# Designing a minibinder for a polar helical surface

How does a small protein grip a surface that water already suits so well? That was the problem at this site on a DUF4142 domain-containing protein from Bdellovibrio, where glutamine, threonine and lysine abounded and hydrophobic side chains were scarce. All structures and outcomes here were computed, not measured.

Target sequence: MNTKQCVSALLLATSFTFATAHAATYTDGEIMEIMKVANEAEIDAGDVAEDKAKNSEVKDFAKHMMDEHKKNKKEGKSVSKDSKIKMKSSAKSKEMEKDAKNKLSGLKKMKDENFDKTYITQQIEMHQTLLTELDSSLIPSAQDPKLKTFLEETKTHVQEHLTKAQEIQQKMAPTNQTM

Starting binder, 65 residues: DKIDMIFVLLDLYGKNLGNLMANKAEVIANPSEGSKQKIEKIEKLMGFNIREMEILRKELKELMQ

Here is the predicted structure of the unmutated complex.
Amino acid sequence: MNTKQCVSALLLATSFTFATAHAATYTDGEIMEIMKVANEAEIDAGDVAEDKAKNSEVKDFAKHMMDEHKKNKKEGKSVSKDSKIKMKSSAKSKEMEKDAKNKLSGLKKMKDENFDKTYITQQIEMHQTLLTELDSSLIPSAQDPKLKTFLEETKTHVQEHLTKAQEIQQKMAPTNQTM
Amino acid sequence: DKIDMIFVLLDLYGKNLGNLMANKAEVIANPSEGSKQKIEKIEKLMGFNIREMEILRKELKELMQ
Repeated sequence: MNTKQCVSALLLATSFTFATAHAATYTDGEIMEIMKVANEAEIDAGDVAEDKAKNSEVKDFAKHMMDEHKKNKKEGKSVSKDSKIKMKSSAKSKEMEKDAKNKLSGLKKMKDENFDKTYITQQIEMHQTLLTELDSSLIPSAQDPKLKTFLEETKTHVQEHLTKAQEIQQKMAPTNQTM
Repeated sequence: DKIDMIFVLLDLYGKNLGNLMANKAEVIANPSEGSKQKIEKIEKLMGFNIREMEILRKELKELMQ
């Protein structure tokens, strides 16, 4: 505990803003938009990977990501409607949208065996990032009970997706075997 | 183009390694039933990322000659 807090304090001193204080607070409308952007990014990446991936497990994973995130996007829209939450853009959701477009563009340019490793490695990074954001800011900020339940359920699925992506990555052969 | 791809992958593997290190530290700090198995799984994943980064760094060094 103390060592972890000392490291966090040092990092906060270098970043100034102390992520624990105010960077971690979003309105319900902003949370819904963040989740919508996250789902759209995964759907778009999965669509490219379903087409371009060569590894059959990667193709199956991509299709699964498209299906799961389409379902999550639809469920989020239903929660927004039922709870009368108006989706609202934020600096965070705009940054995520830009990052997603950049990642998608890079993925479309990838060729051959490098595509599969890049897609799976990006999936691990994106899901870990979302999981951290759900725990540190999105779930704690959520005020509407249906939204909080939706985010908790989403966290469970994000964890499962992360685990599967990591299992696929471990099965990928090393690129070089000169020994 | 090939060099740019190596930097992209090094960045991705490095971020994943950092996340795994943080997750391992969390499990060690908060032990529970199954902690040993969780740590072993995390260490295997860390090993994969470390090895891939070593391969990529070697390839990068050769390409920049």

Along the binder's first helix, Met5, Leu9, Leu12 and Tyr13 covered the target from Met110 to Gln122, while Lys15, Asn16, Asn19 and Asn23 met target Ile124, Glu125 and Gln128. From the second helix, Leu45 and Phe48 lay against target Gln166, Gln169 and Gln170, and Glu52 paired with target Lys117. Each variant was made from the best binder so far, called the parent, and compared with it.

1. M5R+L12V+L45K+I55F scored below the parent. Binder Met5 had rested against target Met110 and Asn114, Leu12 against Thr121 and Gln122, and Leu45 against Gln166 and Gln170, while Ile55 was peripheral. The variant could not be placed reliably on the target. Adding charges and shortening a leucine may have spoiled the nonpolar contacts, but no single change could be blamed.

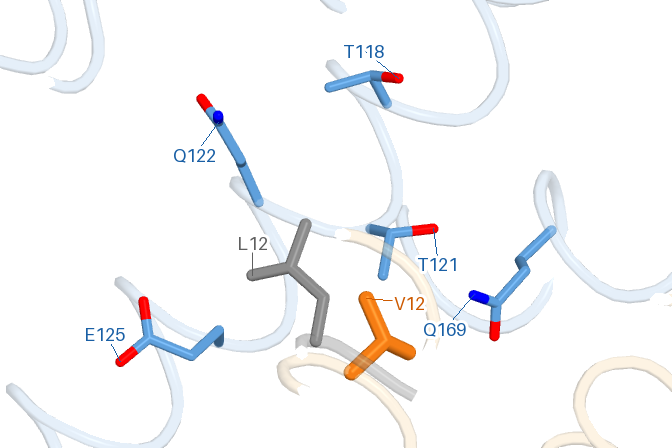
L12V is shown with the old side chain gray, the new one orange, and target residues, including Thr121 and Gln122, blue. These views use one predicted model apiece and draw its polar contacts as dashes; a bond that most other predictions lack is treated as absent in the text.

2. E52Q was predicted to diminish binding. On the binder's second helix, Glu52 had formed a salt bridge with target Lys117. Glutamine kept nearly the same shape without the negative charge, and the modelled complex became uncertain, suggesting that the charge itself mattered.

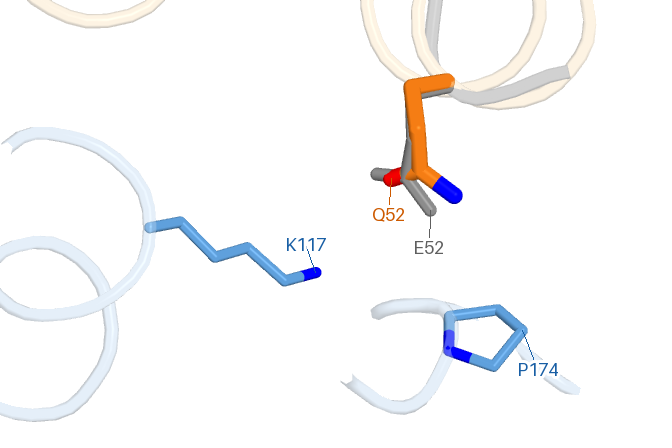
E52Q is overlaid on the parent's pose, beside target Lys117 and Pro174.

3. With L12Q, predicted binding was weaker. Binder Leu12 had lain against target Thr121 and Gln122, and no dependable arrangement emerged for its replacement. Glutamine might seem a natural partner for such residues, but polar side chains also have carbon surfaces, which leucine probably covered better.

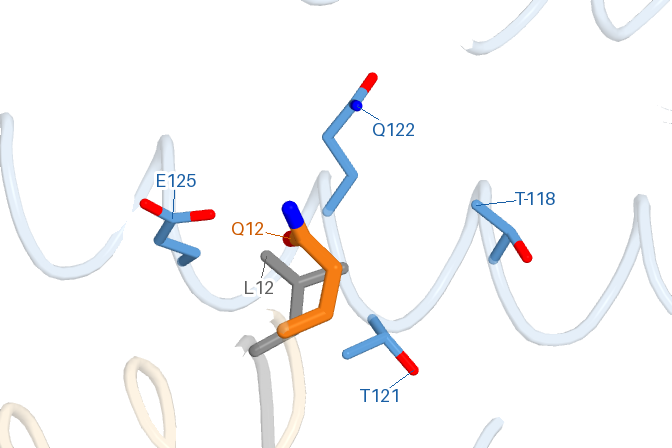
L12Q appears among target Thr118, Thr121, Gln122 and Glu125.

4. L12V+L20I+E52R+I55N was computed to be unfavorable. Binder Leu20 and Ile55 had only grazed the target. Valine shortened the side chain facing target Thr121 and Gln122, and arginine reversed the charge facing target Lys117. Either was a plausible cause, though the new contacts were unresolved.

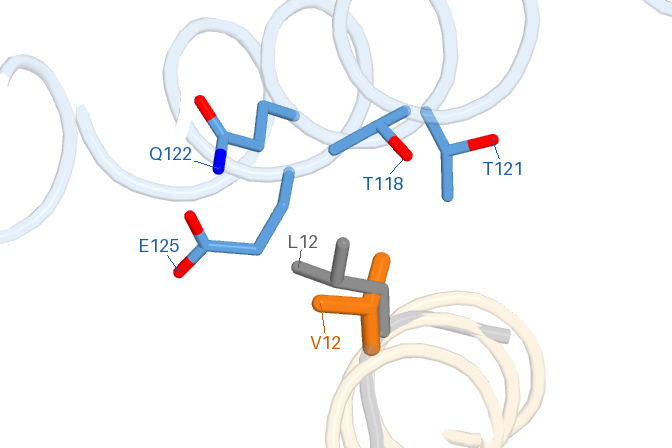
L12V is superimposed on the parent's pose near target Thr121 and Gln122.

5. L12M+Y13V+N23S+K41M was predicted to be harmful. Binder Leu12 and Tyr13 had shared target Thr121, Asn23 had hydrogen-bonded to target Gln128, and Lys41 had been marginal. The smaller valine and serine may have fallen short of their partners, but there was no trustworthy complex to confirm it.

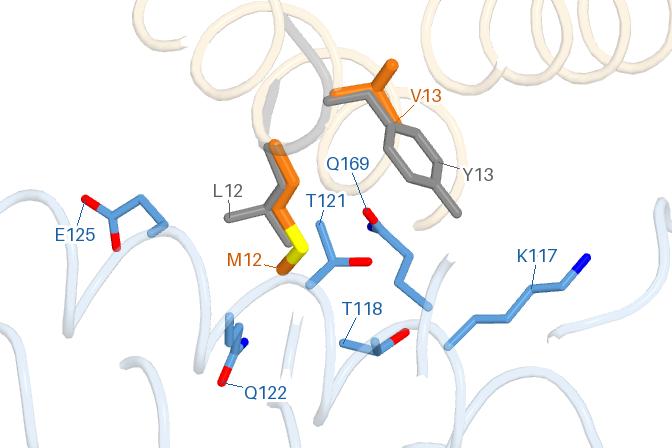
L12M and Y13V are laid onto the parent's pose around target Thr121 and Gln122.

6. Y13W+N16W+K44T+N49K gave weaker predicted binding. Binder Tyr13 had touched target Thr121 and Asn16 had touched target Ile124, whereas Lys44 and Asn49 only skimmed the site. Two tryptophans a helical turn apart may have been too bulky, although the variant's placement was uncertain.

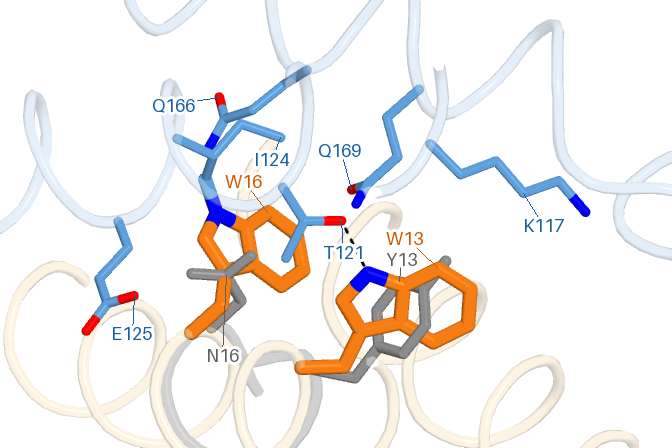
N16W and Y13W are drawn with target Thr121, Ile124 and Gln169.

7. L12R scored below the parent. A long, charged side chain replaced the binder leucine against target Thr121 and Gln122, and no convincing binding mode remained. Any attraction to nearby target Glu125 apparently failed to repay the loss of leucine's fit.

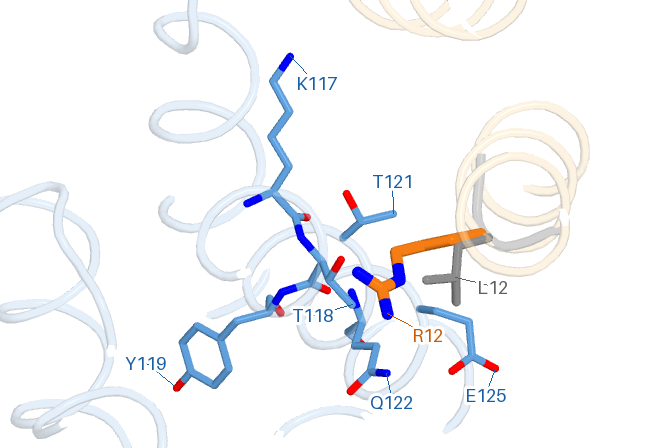
L12R is overlaid on the parent's pose near target Thr121, Gln122 and Glu125.

8. L20I+L45M+N49Q+E52K was predicted to diminish binding. Binder Leu45 had leaned on target Gln166 and Gln170, with Leu20 and Asn49 at the fringe. The new geometry was unclear, but those changes were conservative, so suspicion fell on E52K, which set a positive charge opposite target Lys117.

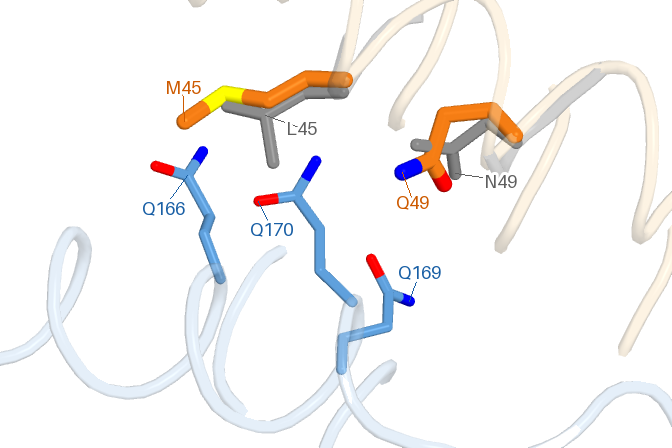
L45M and N49Q are placed on the parent's pose beside target Gln166, Gln169 and Gln170.

9. F48V was predicted to boost binding greatly, and this variant became the parent. On the binder's second helix, phenylalanine had contacted target Gln169, whereas valine reached Gln170 and Ala173 as well. The pose shifted, and binder Asn16 now hydrogen-bonded to the backbone of target Thr121. How could a smaller side chain touch more? The ring had perhaps propped the helices apart, and compact valine let them settle together.

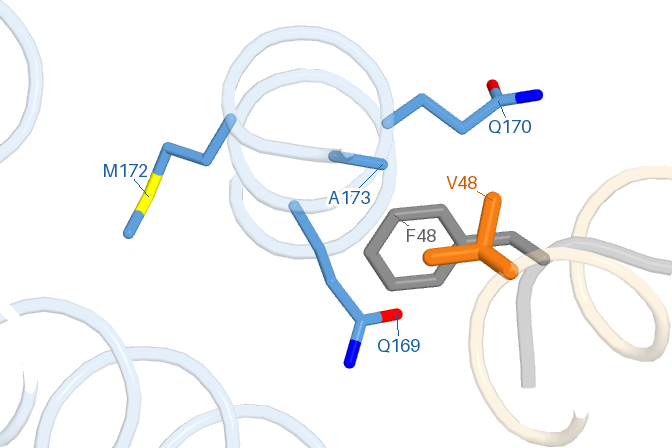
F48V is shown with target Gln169, Gln170, Met172 and Ala173.

10. N16Q+N19F+N49L+E52L scored far below the new parent. Leucine at binder position 52 could not keep the salt bridge to target Lys117. The variant also lengthened Asn16, partner of the target's Thr121 backbone, and put a ring where Asn19 had met target Gln128; Asn49 had made little contact. Lost polar pairing was a reasonable explanation, though no reliable structure supported it.

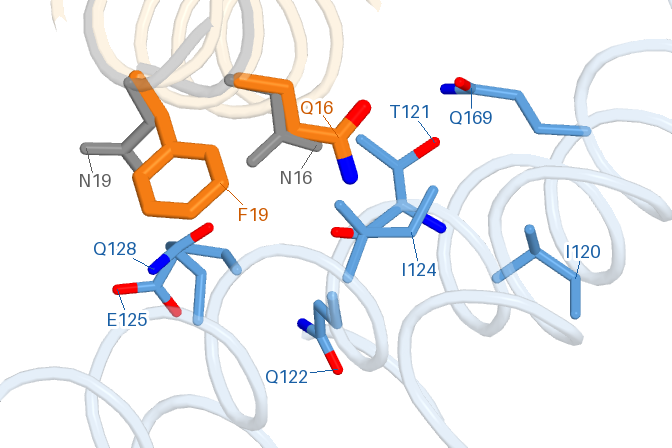
N16Q and N19F are overlaid on the parent's pose near target Thr121, Ile124 and Gln128.

11. For M5F+V8F+L9Y+N49T, predicted binding was much weaker. Binder Met5 and Val8 had nestled against target Met110, and Leu9 against target Lys117 and Thr118, with Asn49 still marginal. Three aromatic rings may have overcrowded this end of the first helix, but their positions could not be established.

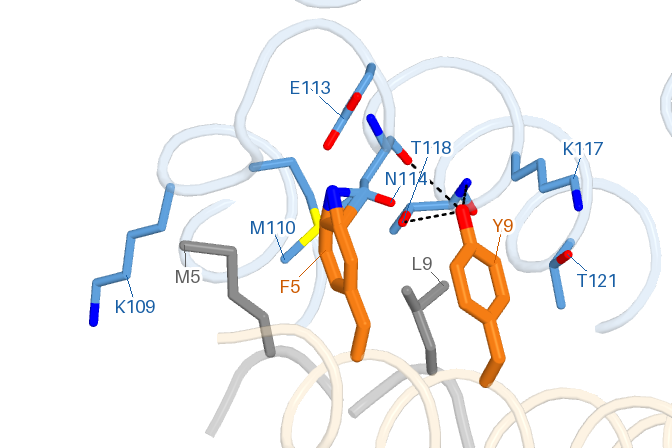
L9Y and M5F appear with target Met110, Asn114, Lys117 and Thr118.

12. M5E+A29E+K44D+N49V was computed to be highly favorable, and all four changes joined F48V in the parent. Binder Glu5 kept methionine's contact with target Met110 and added a hydrogen bond to Asn114, a dual role suited to its carbon stem and polar tip. Binder position 29 still lacked a steady partner, and positions 44 and 49 still only brushed target Gln170 and Gln169. Elsewhere, binder Leu9 gained target Met110, Val48 lost target Gln169, and Asn16 exchanged target Thr121 and Ile124 for a hydrogen bond to Gln169. Glu5 offered a tempting explanation, but no variant isolated it, and the added negative charge overall might also have helped.

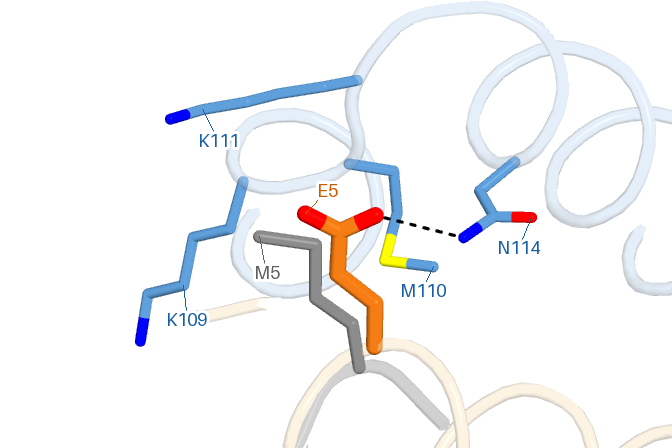
M5E is drawn beside target Lys109, Met110, Lys111 and Asn114.

13. L9Q+N23Y+E29K+R51L was predicted to be very harmful. Binder Leu9 had sat among target Met110, Asn114, Lys117 and Thr118, and Asn23 had hydrogen-bonded to target Gln128. Neither Glu29 nor Arg51 had a lasting target contact. Disturbing both ends of the first helix's footprint may explain why no clear binding mode emerged.

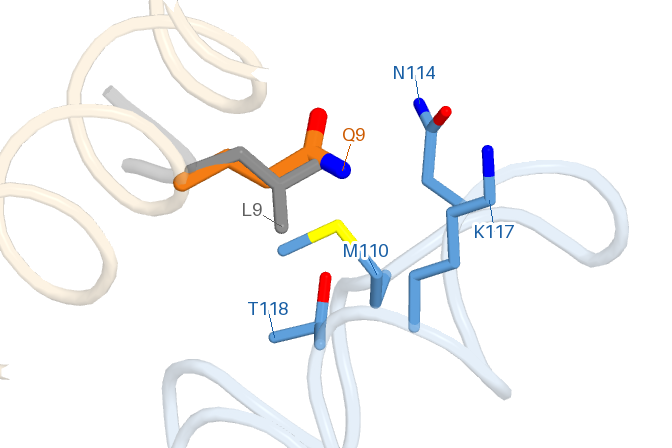
L9Q is shown among target Met110, Asn114, Lys117 and Thr118.

14. E26F left predicted binding about the same, and the parent was kept. Neither glutamate nor phenylalanine at this first-helix position engaged the target consistently, which probably explains why so drastic a chemical change mattered so little.

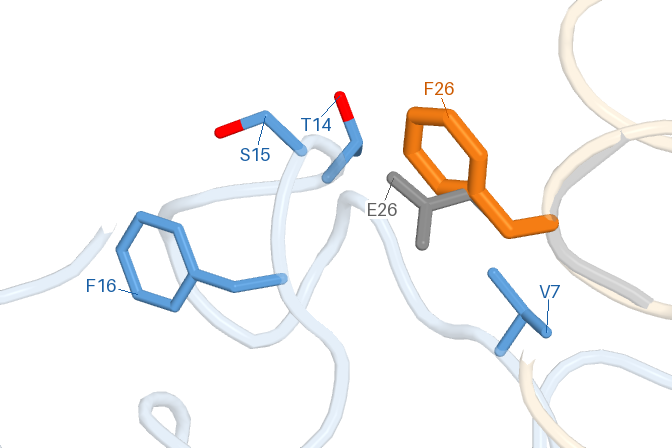
E26F appears with target Val7, Thr14, Ser15 and Phe16, with the parent laid onto the variant's pose.

15. E5K+L12M+K15L+E26N scored far below the parent. Binder Glu5 had engaged target Met110 and Asn114, and Leu12 had fitted against target Thr118, Thr121 and Gln122; Lys15 and Glu26 had little or no contact. Charge reversal at position 5 and a more flexible chain at 12 were the likelier causes, though the new interface was undefined.

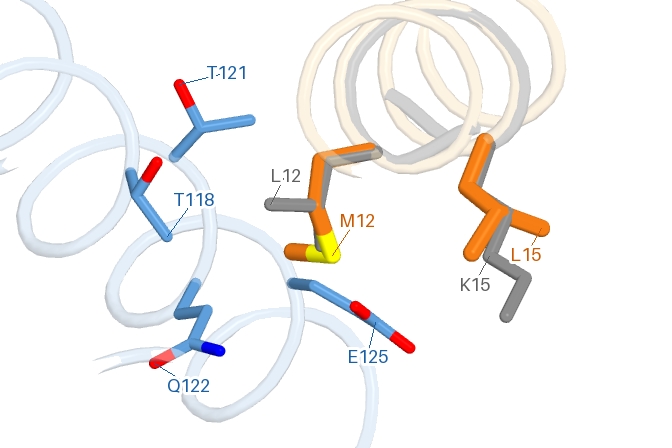
L12M and K15L are superimposed on the parent's pose by target Thr121, Gln122 and Glu125.

16. E5R+N16R+E29Q+D44E was computed to be strongly unfavorable. Arginines replaced the binder's hydrogen-bond partners for target Asn114 and Gln169, while the other changes lay at or beyond the interface's edge. The variant had no dependable placement. Arginine's length, or its charge near target Lys109 and Lys111, may have been responsible.

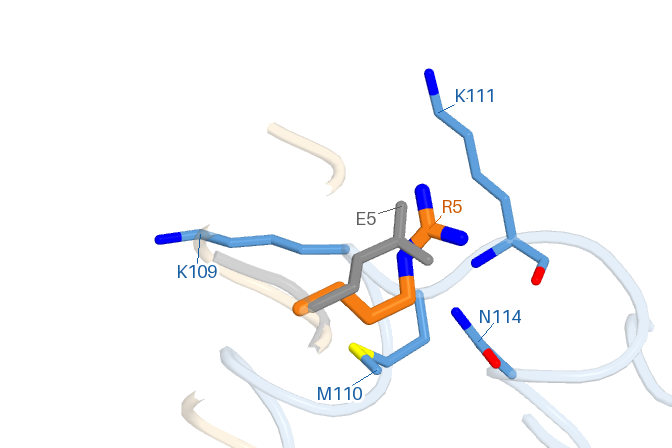
E5R is laid onto the parent's pose near target Lys109, Met110, Lys111 and Asn114.

17. L12R, now made in the current parent, was predicted to diminish binding sharply. The binder lost the leucine lying across target Thr118, Thr121 and Gln122, and again could not be positioned with confidence. Seeing this in two backgrounds strengthened the inference that the patch preferred a nonpolar partner.

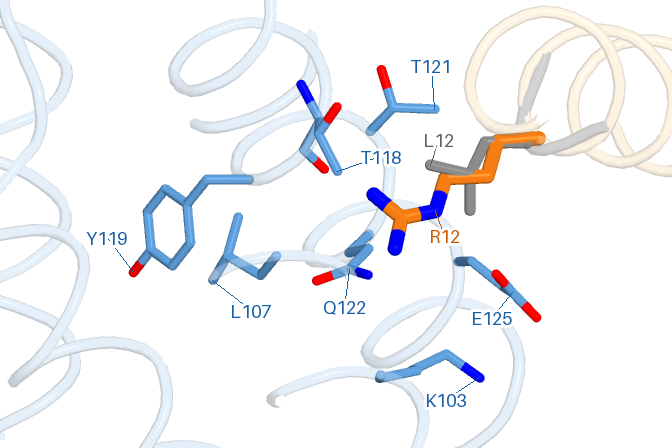
L12R is overlaid on the parent's pose among target Thr118, Thr121, Gln122 and Glu125.

18. With L9F+N23Y+E26D+V49A, predicted binding was far weaker. The binder adopted a different pose. Its position 9 kept target Lys117 but traded Met110, Asn114 and Thr118 for Pro174. Binder Tyr23 lay against target Gln159, whereas Asn23 had hydrogen-bonded to Gln128. Position 26 stayed free, and the faint contact of position 49 moved from target Gln169 to Gln170. The rings may not have fitted the earlier arrangement.

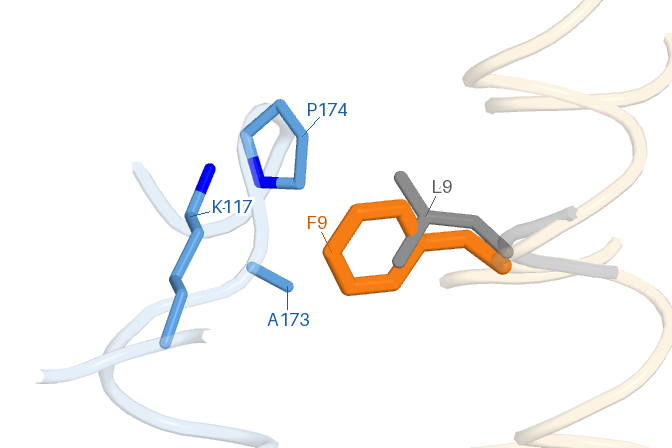
L9F appears with target Lys117, Ala173 and Pro174, with the parent laid onto the variant's pose.

The best design was therefore variant 12, carrying M5E+A29E+K44D+F48V+N49V. It scored far above the starting binder, and its interface was predicted with confidence.

Final binder: DKIDEIFVLLDLYGKNLGNLMANKAEVIENPSEGSKQKIEKIEDLMGVVIREMEILRKELKELMQ

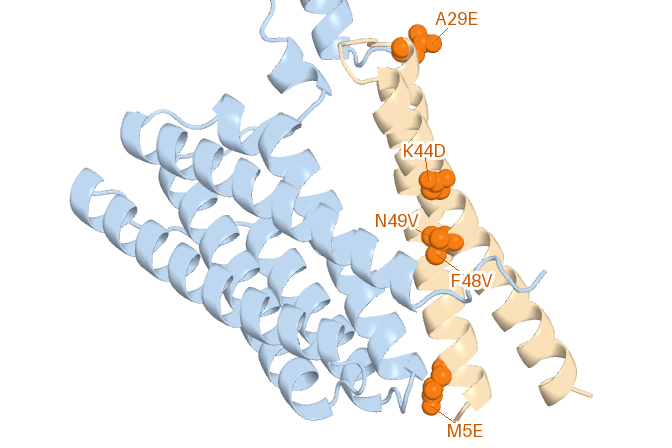
The final complex shows the target in pale blue and the binder in pale orange, with side chains that differ from the start as orange spheres.

So what did this target want? On the binder's first helix, the predictions favored leucine at position 12, against target Thr118, Thr121 and Gln122. The best model also had Leu9 beside target Met110, Tyr13 on Thr121, and Glu5 reaching Met110 and Asn114. Small amides completed that face, with binder Asn16 meeting target Gln169, and Asn19 and Asn23 meeting target Gln128. Apart from Leu12, these positions were tested only in combinations.

On the second helix, the predictions favored compact valine over phenylalanine at 48 and a negative charge at 52, opposite target Lys117, each supported by a single change. Binder Leu45 and Ile55 supplied aliphatic contacts, the former with target Gln166 and Gln170 and the latter with Pro174.

The predictions argued against a polar or charged residue at 12 and against losing the acid at 52. More tentatively, they disfavored positive charge at 5 and added aromatic bulk along the first helix's contact face. Overall, they favored modest nonpolar side chains on this polar target's carbon surfaces, with acids and amides placed where a partner was within reach.